Thioredoxin poses the problem of gripping a shallow surface. Around its active site, an exposed tryptophan and small nonpolar patches lie among loops whose backbone offers hydrogen bonds, with charged side chains at the margins. A binder, here a nanobody, must replace the water on this mixed surface with groups of matching shape and polarity. All structures and binding effects described here are computed, and none has been tested by experiment.

Target sequence: MGSSHVIEVNDLNFAQEVLQTDTPVLVDFSASWCAPCKRLAPIVDEIAAETAGEVKVVKLDVDASPEAAQRFGIRGLPTVVAFQKGEPVGRHVGLTNKKTLLALLGR

Starting nanobody: QVQLQESGGGLVQAGGSLRLSCAASGISLIRNEIAWYRQTPGKQRERIAIIDPDGIITYVDSVKGRFTISRDDAKNTMYLQMNSLIPEDTAVYYCNLAIRLPDPVLYFWGRGTQVTVSS

Here is the predicted structure of the unmutated complex.
């Protein structure tokens, strides 16, 4: 078990952790059986560590917490969605690199 | 456009049985992962039965021996036979279809059907 700056969220706390904050948020919509999700995870971990204090990076399991995924139209995994002030401002479906994900927040 | 629609829910007395159906359109169930989930208020959704793309069936312990997932490929419909129902089985039941592509994985939910088990 490695250390992680990635916060796990679910349908019970999604609004509080993602929508009701002024901090920019990256949400990793994922599932435990999703092979490309596992390949993206270390990249998301790096972003969380590098942007600690400036960006909140969270992970949501769409099997256990499907309401947020349905609300934001998530049908492909992994999907990363960037939020600012409670609004989605960018998204990426599938595997990608750190540069592309940071660009969702204008970085 | 892929759509999943559940039916067959309702009120049943403890010890009774129900059969849920989930009709799929816009995509075939063949060689895709199909599953039933359930959710009670205030709790996260639980995957209770699955047929994987190779046809292997798995159940969570709480329903094993009582519930049976199946599919009828000719009707493009999946089923959940629920026997020996108990009040703890009361929930909204959802069907799910997943396409296990290398990247990305795609998946789809039905609208849900309520099952209420009275004591």
């Amino acid at each position: 078990m490695g250390s992680s700056h990635v916060i796990e969220v679910n349908d019970l706390n999604f609004a509080q952790e993602v929508l009701q904050t002024d901090t920019p948020v990256l949400v990793d919509f994922s599932a435990s059986w999703c092979a490309p999700c596992k390949r993206l995870a270390p990249i998301v971990d790096e972003i969380a560590a590098e942007t600690a204090g400036e960006v909140k990076v969270v992970k949501l399991d769409v099997d256990a917490s499907p309401e947020a995924a349905q609300r934001f139209g998530i049908r492909g995994l992994p999907t990363v969605v960037a939020f600012q002030k409670g609004e989605p401002v960018g998204r990426h479906v599938g595997l990608t690199n750190k540069k592309t994900l940071l660009a969702l927040l204008g970085r | 456009q892929v759509q999943l629609q559940e039916s067959g829910g309702g009120l049943v007395q403890a010890g009774g049985s129900l059969r849920l159906s989930c009709a799929a359109s816009g995509i075939s169930l063949i060689r895709n992962e199909i599953a039933w989930y359930r959710q009670t208020p205030g709790k996260q959704r639980e995957r209770i039965a699955i047929i994987d793309p190779d046809g292997i069936i798995t159940y969570v312990d709480s329903v094993k021996g009582r519930f049976t997932i199946s599919r009828d490929d000719a009707k493009n419909t999946m089923y959940l036979q629920m026997n020996s129902l108990i009040p703890e089985d009361t929930a909204v039941y959802y069907c799910n279809l997943a396409i296990r592509l290398p990247d990305p994985v795609l998946y789809f939910w039905g609208r849900g059907t309520q099952v209420t088990v009275s004591s």

Residues are numbered sequentially along each chain, without an antibody numbering scheme. In the starting model, the binder's CDR3 loop runs across the site. Its V105 and Y107 form backbone hydrogen bonds with target L77 and R75, respectively, while its A98 and R100 rest against target W33. The nanobody framework meets the target from D63 to P66. Each mutant is made from, and compared with, the best design so far, called the parent.

The first mutant combines V105P and F108W, and its predicted binding is severely impaired. In the parent, V105 nestles against target W33, C34 and P36, and F108 lies against target R75. The mutant cannot be placed reliably, so its contacts are unknown. Proline lacks an amide hydrogen and may disrupt the backbone pairing with target L77, although the larger ring at 108 could also contribute.

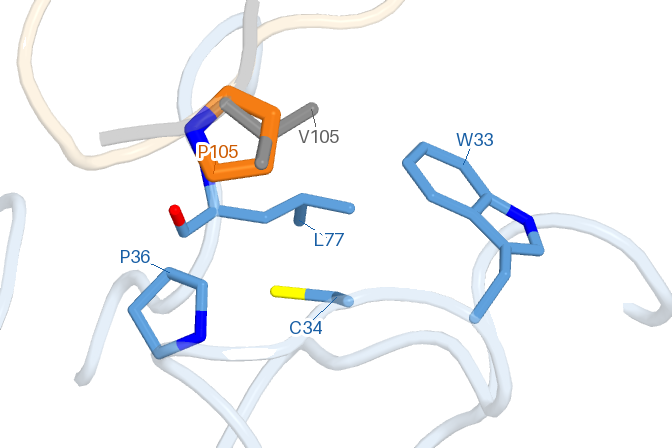
V105P laid onto the parent's pose, with the old side chain gray, the new one orange and target W33, C34, P36 and L77 blue. In every panel, a dashed line is a polar contact in that particular model; the text counts only contacts that most of the models share.

Benchmarked against the parent, the P102F/V105M mutant ranks lower for predicted binding. Binder P102 only grazes target P36, whereas V105 is closely engaged. No dependable pose emerges. A long methionine may fit poorly where valine sits, but its effect cannot be separated from that of the phenylalanine.

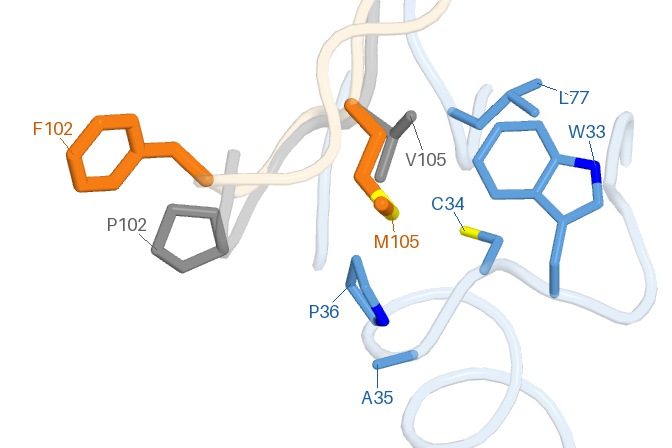
V105M and P102F beside target W33, C34, P36 and L77.

The P104L mutant is expected to gain affinity. Proline touches target G76 and V93; leucine keeps both and also reaches L77 and G94, plausibly filling this patch better while freeing the loop backbone. Nearby, binder P102 and D103 gain a hydrogen bond and a salt bridge, respectively, to target R39, and D103 pairs with the backbone of target L95. The framework loses polar bonds to target D63 and A64, yet the balance is favorable, and this mutant becomes the parent.

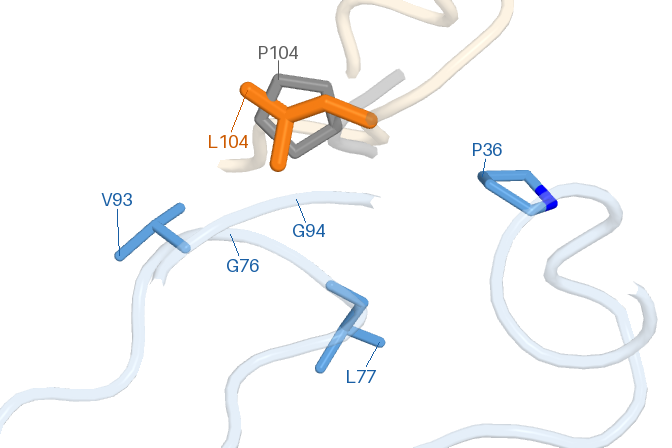
P104L among target G76, L77, V93 and G94.

With R100W, L106E and Y107F together, computed binding is judged about equivalent. Tryptophan lies against target W33 as arginine did, and position 106 remains marginal. Phenylalanine keeps the backbone bond to target R75 while its packing shifts from target W33 and V62 toward I74, R75 and G76. The substitutions are not retained.

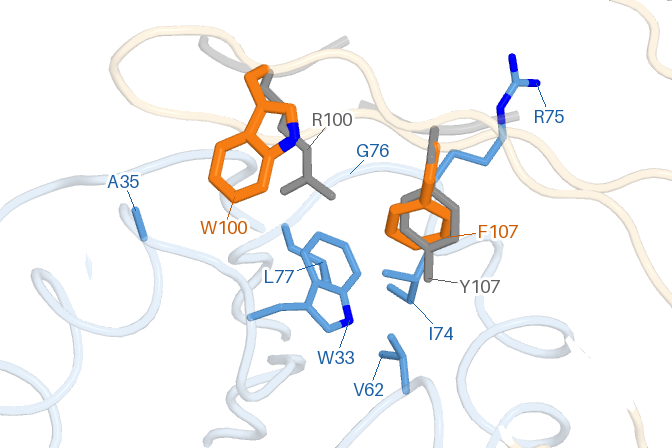
Y107F and R100W with target W33, V62, I74, R75 and L77.

Introduce L104G and the result is a steep decline in predicted binding, with no reliable pose. Glycine removes the side chain that covers target G76, L77, V93 and G94, and probably makes the loop more costly to order as well.

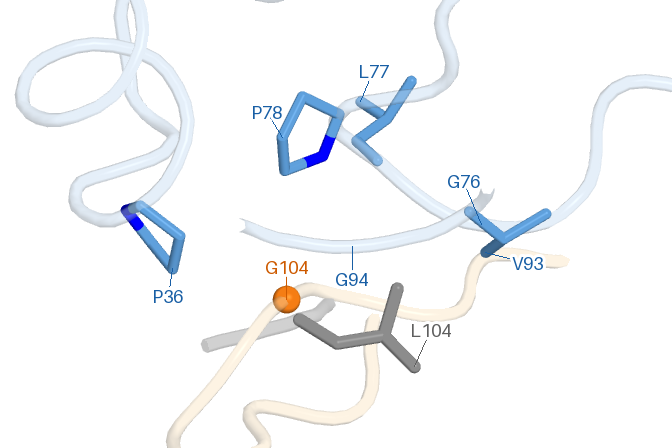
L104G with target G76, L77, V93 and G94.

For the D103R/Y107L mutant, modeled binding is greatly improved. Arginine gives up the salt bridge to target R39 but keeps the backbone pairing with target L95 and adds a hydrogen bond to that residue's main chain. Leucine loses target V62 but preserves the packing against W33 and L77 and the backbone bond to R75, suggesting that a compact aliphatic group suffices there. In the framework, Y37 regains its bond to target D63, and R45 bonds to the backbone of target V62 and D63. Both substitutions are carried forward, though this comparison cannot divide the credit.

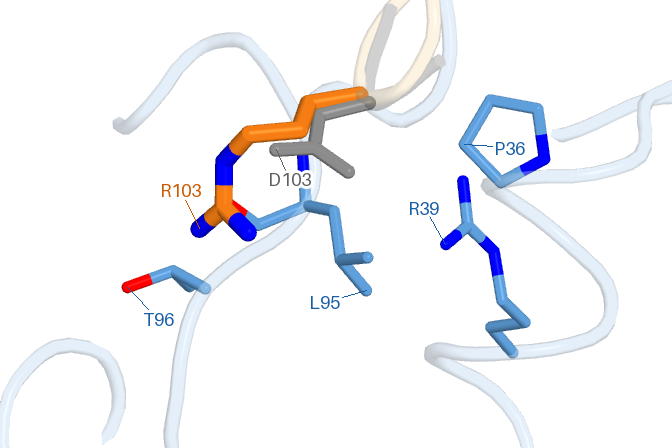
D103R near target P36, R39, L95 and T96.

The V105W/L107D mutant is predicted to lose much of its affinity, and it has no trustworthy pose. Both original side chains touch target W33. Tryptophan may crowd the space that valine occupies, while aspartate brings a strongly hydrated charge to a nonpolar surface.

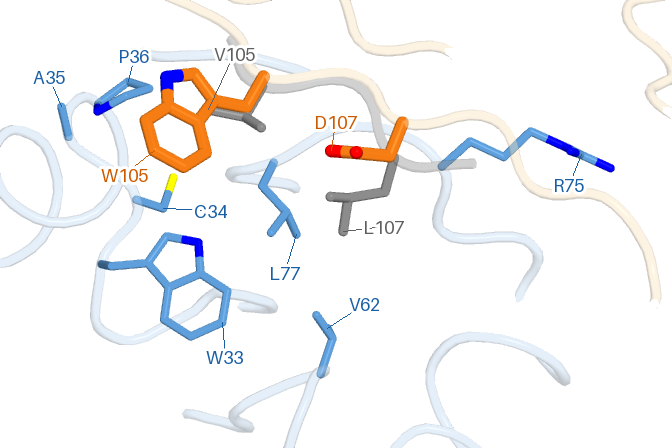
V105W and L107D with target W33, C34, P36, R75 and L77.

When L104M and L107Y are assessed together, predicted binding is far worse. Methionine retains target V93 and G94 but loses G76 and L77. Tyrosine leaves target W33, packs against V62, R75 and L77, and bonds to the backbone of I74. Meanwhile, binder R45 loses its hydrogen bonds to the target backbone from V62 to A64. The local gains apparently fail to repay these losses.

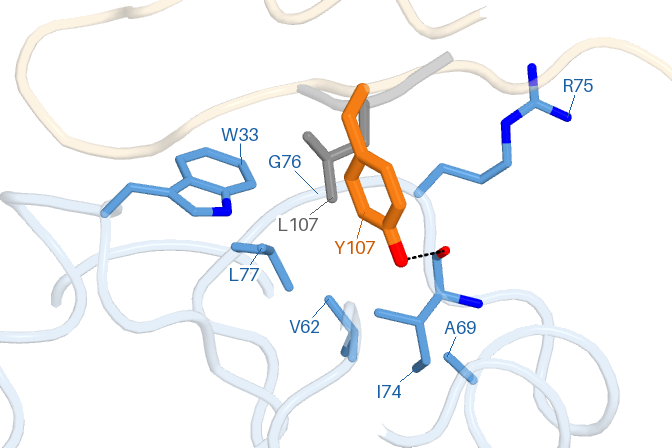
L107Y with target W33, V62, I74, R75 and L77.

Introducing L101G and L107A brings a large drop in computed binding. Position 101 only brushes target P36 in either form. Alanine keeps the backbone bond to target R75 but no longer reaches W33 or L77, and binder Y37 loses hold of target D63. Lost packing is a likely cause, perhaps compounded by glycine's flexibility.

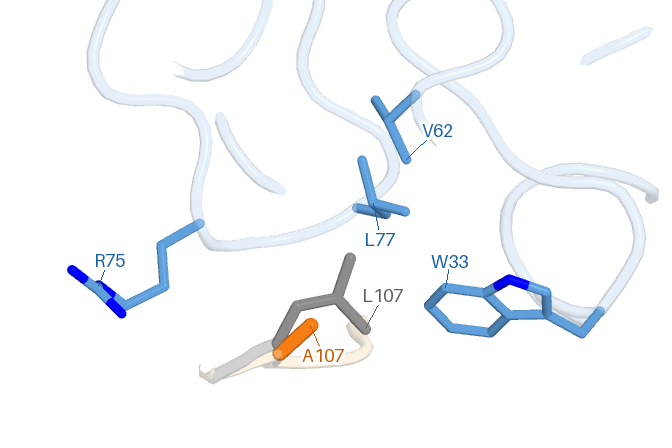
L107A with target W33, V62, R75 and L77.

In the R31G/R100H/P102G mutant, predicted binding is improved. R100 has no persistent contact in this parent, whereas histidine settles against target W33, a suitable partner for a flat ring. G102 gives up the backbone hydrogen bond to target R39 and merely skims P36. Position 31, in CDR1, makes no lasting contact before or after. The histidine contact offers one explanation, but the glycines may also alter loop geometry. All three substitutions enter the parent.

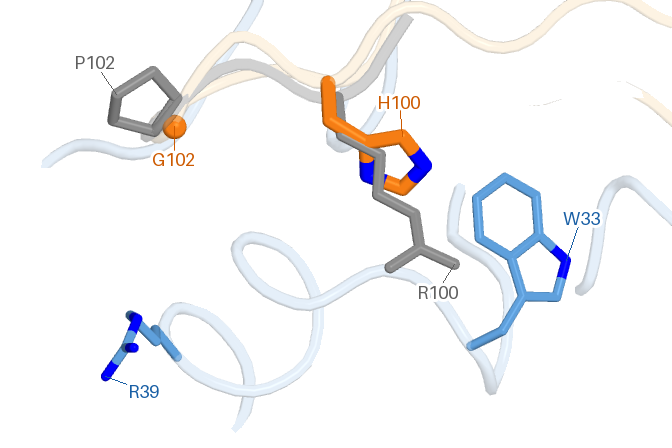
P102G and R100H with target W33 and R39.

Against this parent, R103L/L107E ranks far lower for predicted binding and yields no reliable pose. Leucine at 103 cannot offer a side-chain hydrogen bond to target L95, and glutamate at 107 would put a charge against target W33 and L77. Either change could be costly.

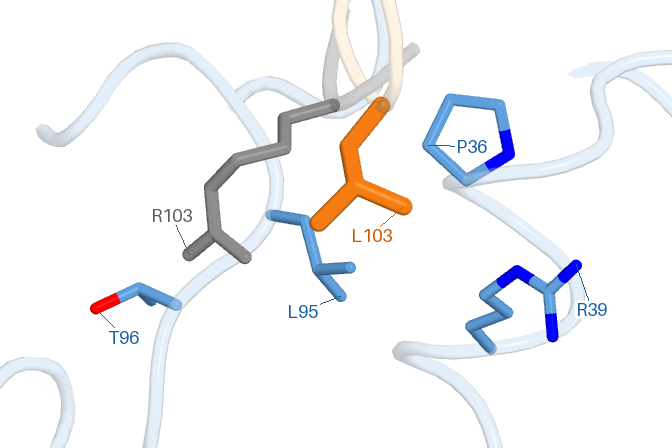
R103L laid onto the parent's pose, near target P36, R39, L95 and T96.

The I30A/L104I mutant is expected to keep roughly the parent's affinity. Position 30 has no persistent target contact in either form. Isoleucine loses target L77 but still covers G76, V93 and G94, so another branched nonpolar residue appears acceptable at 104. The parent stays as it is.

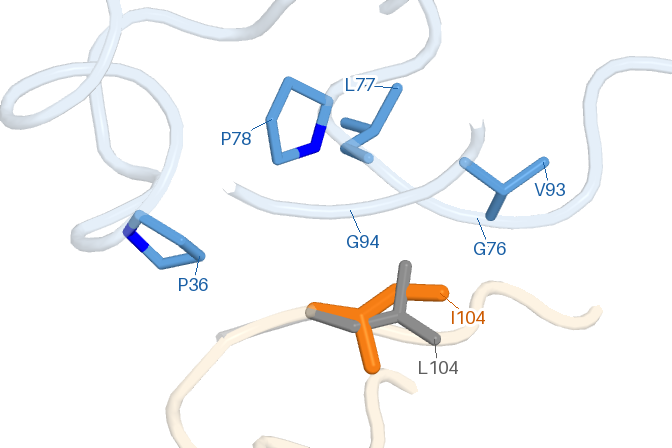
L104I among target G76, L77, V93 and G94.

With L104I paired instead with L107N, computed binding is judged far worse, and the pose is uncertain. Because isoleucine is tolerated in the preceding mutant, suspicion falls on asparagine, whose polar amide is a poor substitute for leucine against target W33 and L77.

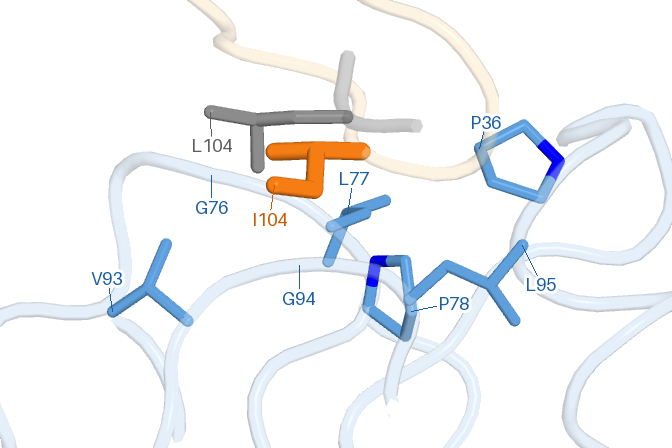
L104I laid onto the parent's pose, with target G76, L77, V93 and G94.

Introduce the reversion L104P and predicted binding falls sharply. Where leucine packs firmly, proline makes only glancing contact with target P36, L77, V93 and G94. This single substitution supports the inference that position 104 needs a side chain that projects into the patch.

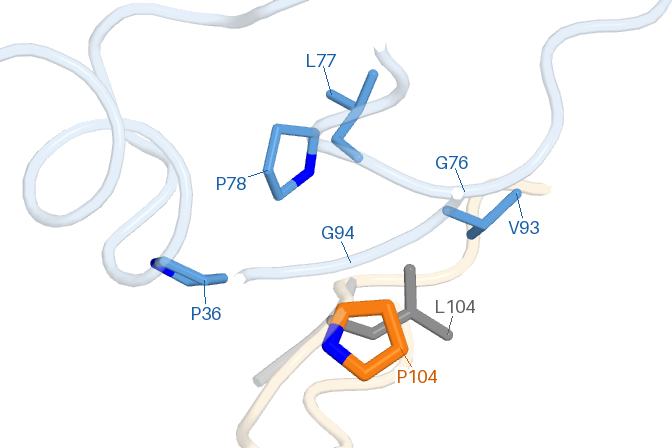
L104P with target P36, G76, L77, V93 and G94.

For A98W/L106D, modeled binding is severely impaired. Alanine touches only target W33, while tryptophan also reaches A31, D63 and L77. However, binder R45 loses its bonds to target V62 and D63, and binder L104 loses target G76, so the bulky ring may displace its neighbors. Aspartate at 106 remains at the fringe of target R75 and G76, and its contacts do not reveal its share.

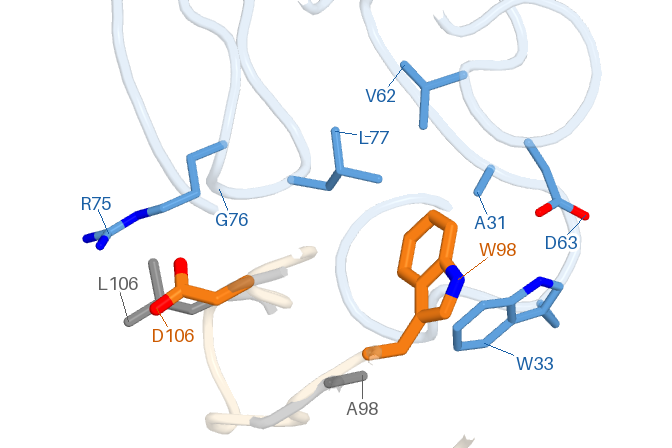
A98W and L106D with target A31, W33, D63, R75 and L77.

Compared with the parent, R103L/L107D ranks far lower for predicted binding, with no dependable pose. As with glutamate, a carboxylate replaces the leucine that covers target W33 and L77. The arginine at target L95 is again removed as well, so the two effects remain entangled.

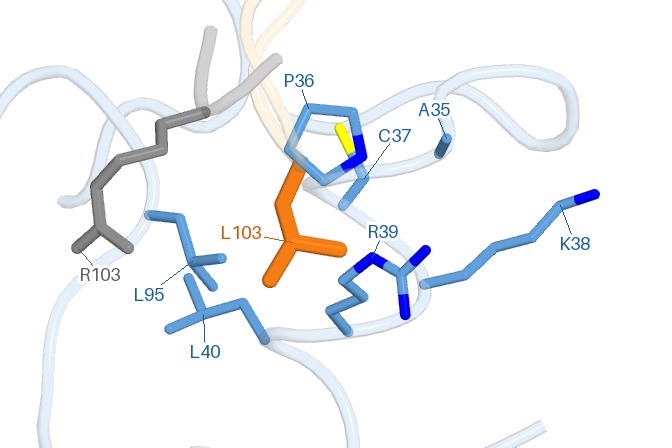
R103L laid onto the parent's pose, with target P36, K38, R39 and L95.

The H100V/L104I/V105L mutant is expected to lose substantial affinity. Valine at 100 no longer holds target W33, and isoleucine at 104 again loses target L77. Leucine at 105 keeps its backbone bond and its contact with target W33, but exchanges P36 for C34 and L77. Given the earlier tolerance of L104I, the changes at 100 and 105 are the likelier causes.

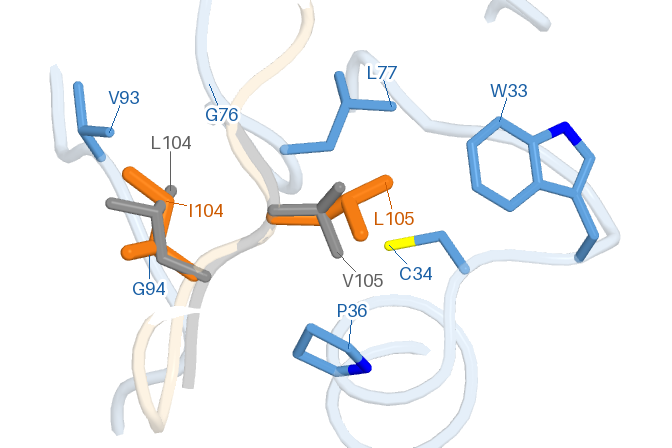
V105L and L104I with target W33, C34, P36, L77 and V93.

When L104M and L107N are combined, predicted binding is judged far worse, and the complex cannot be modeled with confidence. Both parental leucines touch target L77. Replacing one with an unbranched chain and the other with an amide plausibly weakens that shared packing.

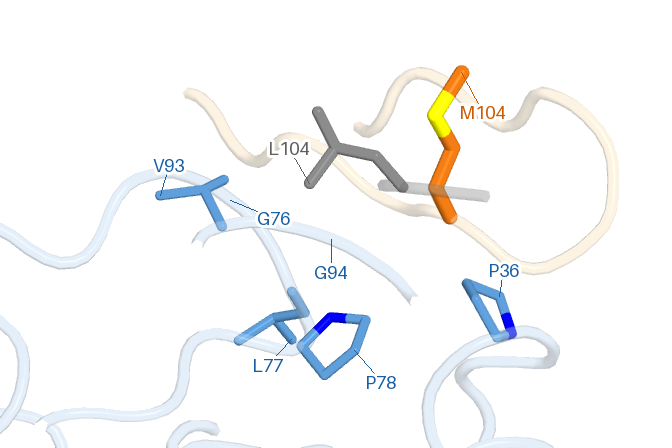
L104M laid onto the parent's pose, with target G76, L77, V93 and G94.

Introduce L107Y alone and predicted binding declines. Tyrosine keeps the backbone bond to target R75, adds one to the main chain of I74 and gains packing against V62 and R75. Yet it leaves target W33, and binder R45 loses its bonds to target V62 and D63. Leucine is thus preferred in this background, perhaps because its smaller size lets loop and framework engage together.

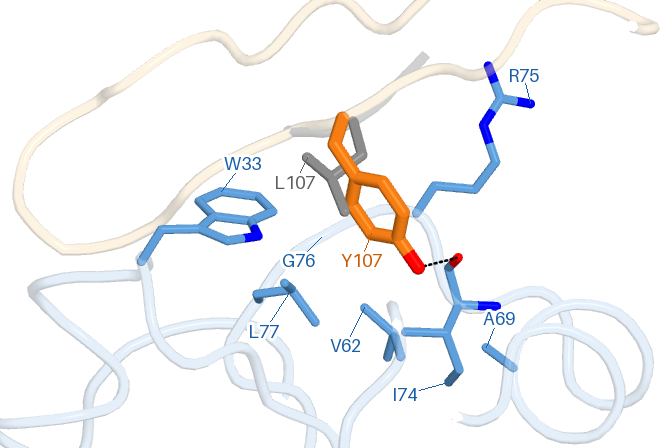
L107Y beside target W33, V62, I74, R75 and L77.

The best design overall carries R31G, R100H, P102G, D103R, P104L and Y107L. Its predicted binding is far better than that of the starting nanobody, and its interface is modeled with confidence.

Final nanobody: QVQLQESGGGLVQAGGSLRLSCAASGISLIGNEIAWYRQTPGKQRERIAIIDPDGIITYVDSVKGRFTISRDDAKNTMYLQMNSLIPEDTAVYYCNLAIHLGRLVLLFWGRGTQVTVSS

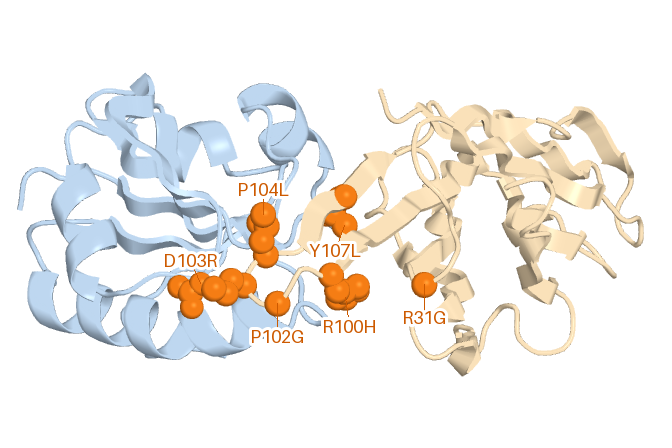
The whole final complex, with the target pale blue, the binder pale orange and the side chains that differ from the start as orange spheres.

The predictions favor a CDR3 that pairs its backbone at 103, 105 and 107 with target L95, L77 and R75, and covers the adjoining surface with moderately sized nonpolar side chains. The clearest preferences are leucine at 104, over target G76, L77, V93 and G94, with isoleucine apparently tolerated, and leucine at 107, against target W33 and L77. Evidence from combined substitutions also favors valine at 105, arginine at 103, and a small alanine at 98 with histidine at 100 beside target W33. Framework Y37 and R45 complete the interface with hydrogen bonds around target V62 and D63.

The predictions disfavor glycine or proline at 104 and tyrosine at 107. Less certainly, because they appear only in combinations, they disfavor methionine at 104, proline or larger residues at 105, alanine, asparagine or an acid at 107, and bulk at 98. On this surface, extra local contacts are not expected to help if they come at the cost of the framework's hydrogen bonds and the loop's existing packing.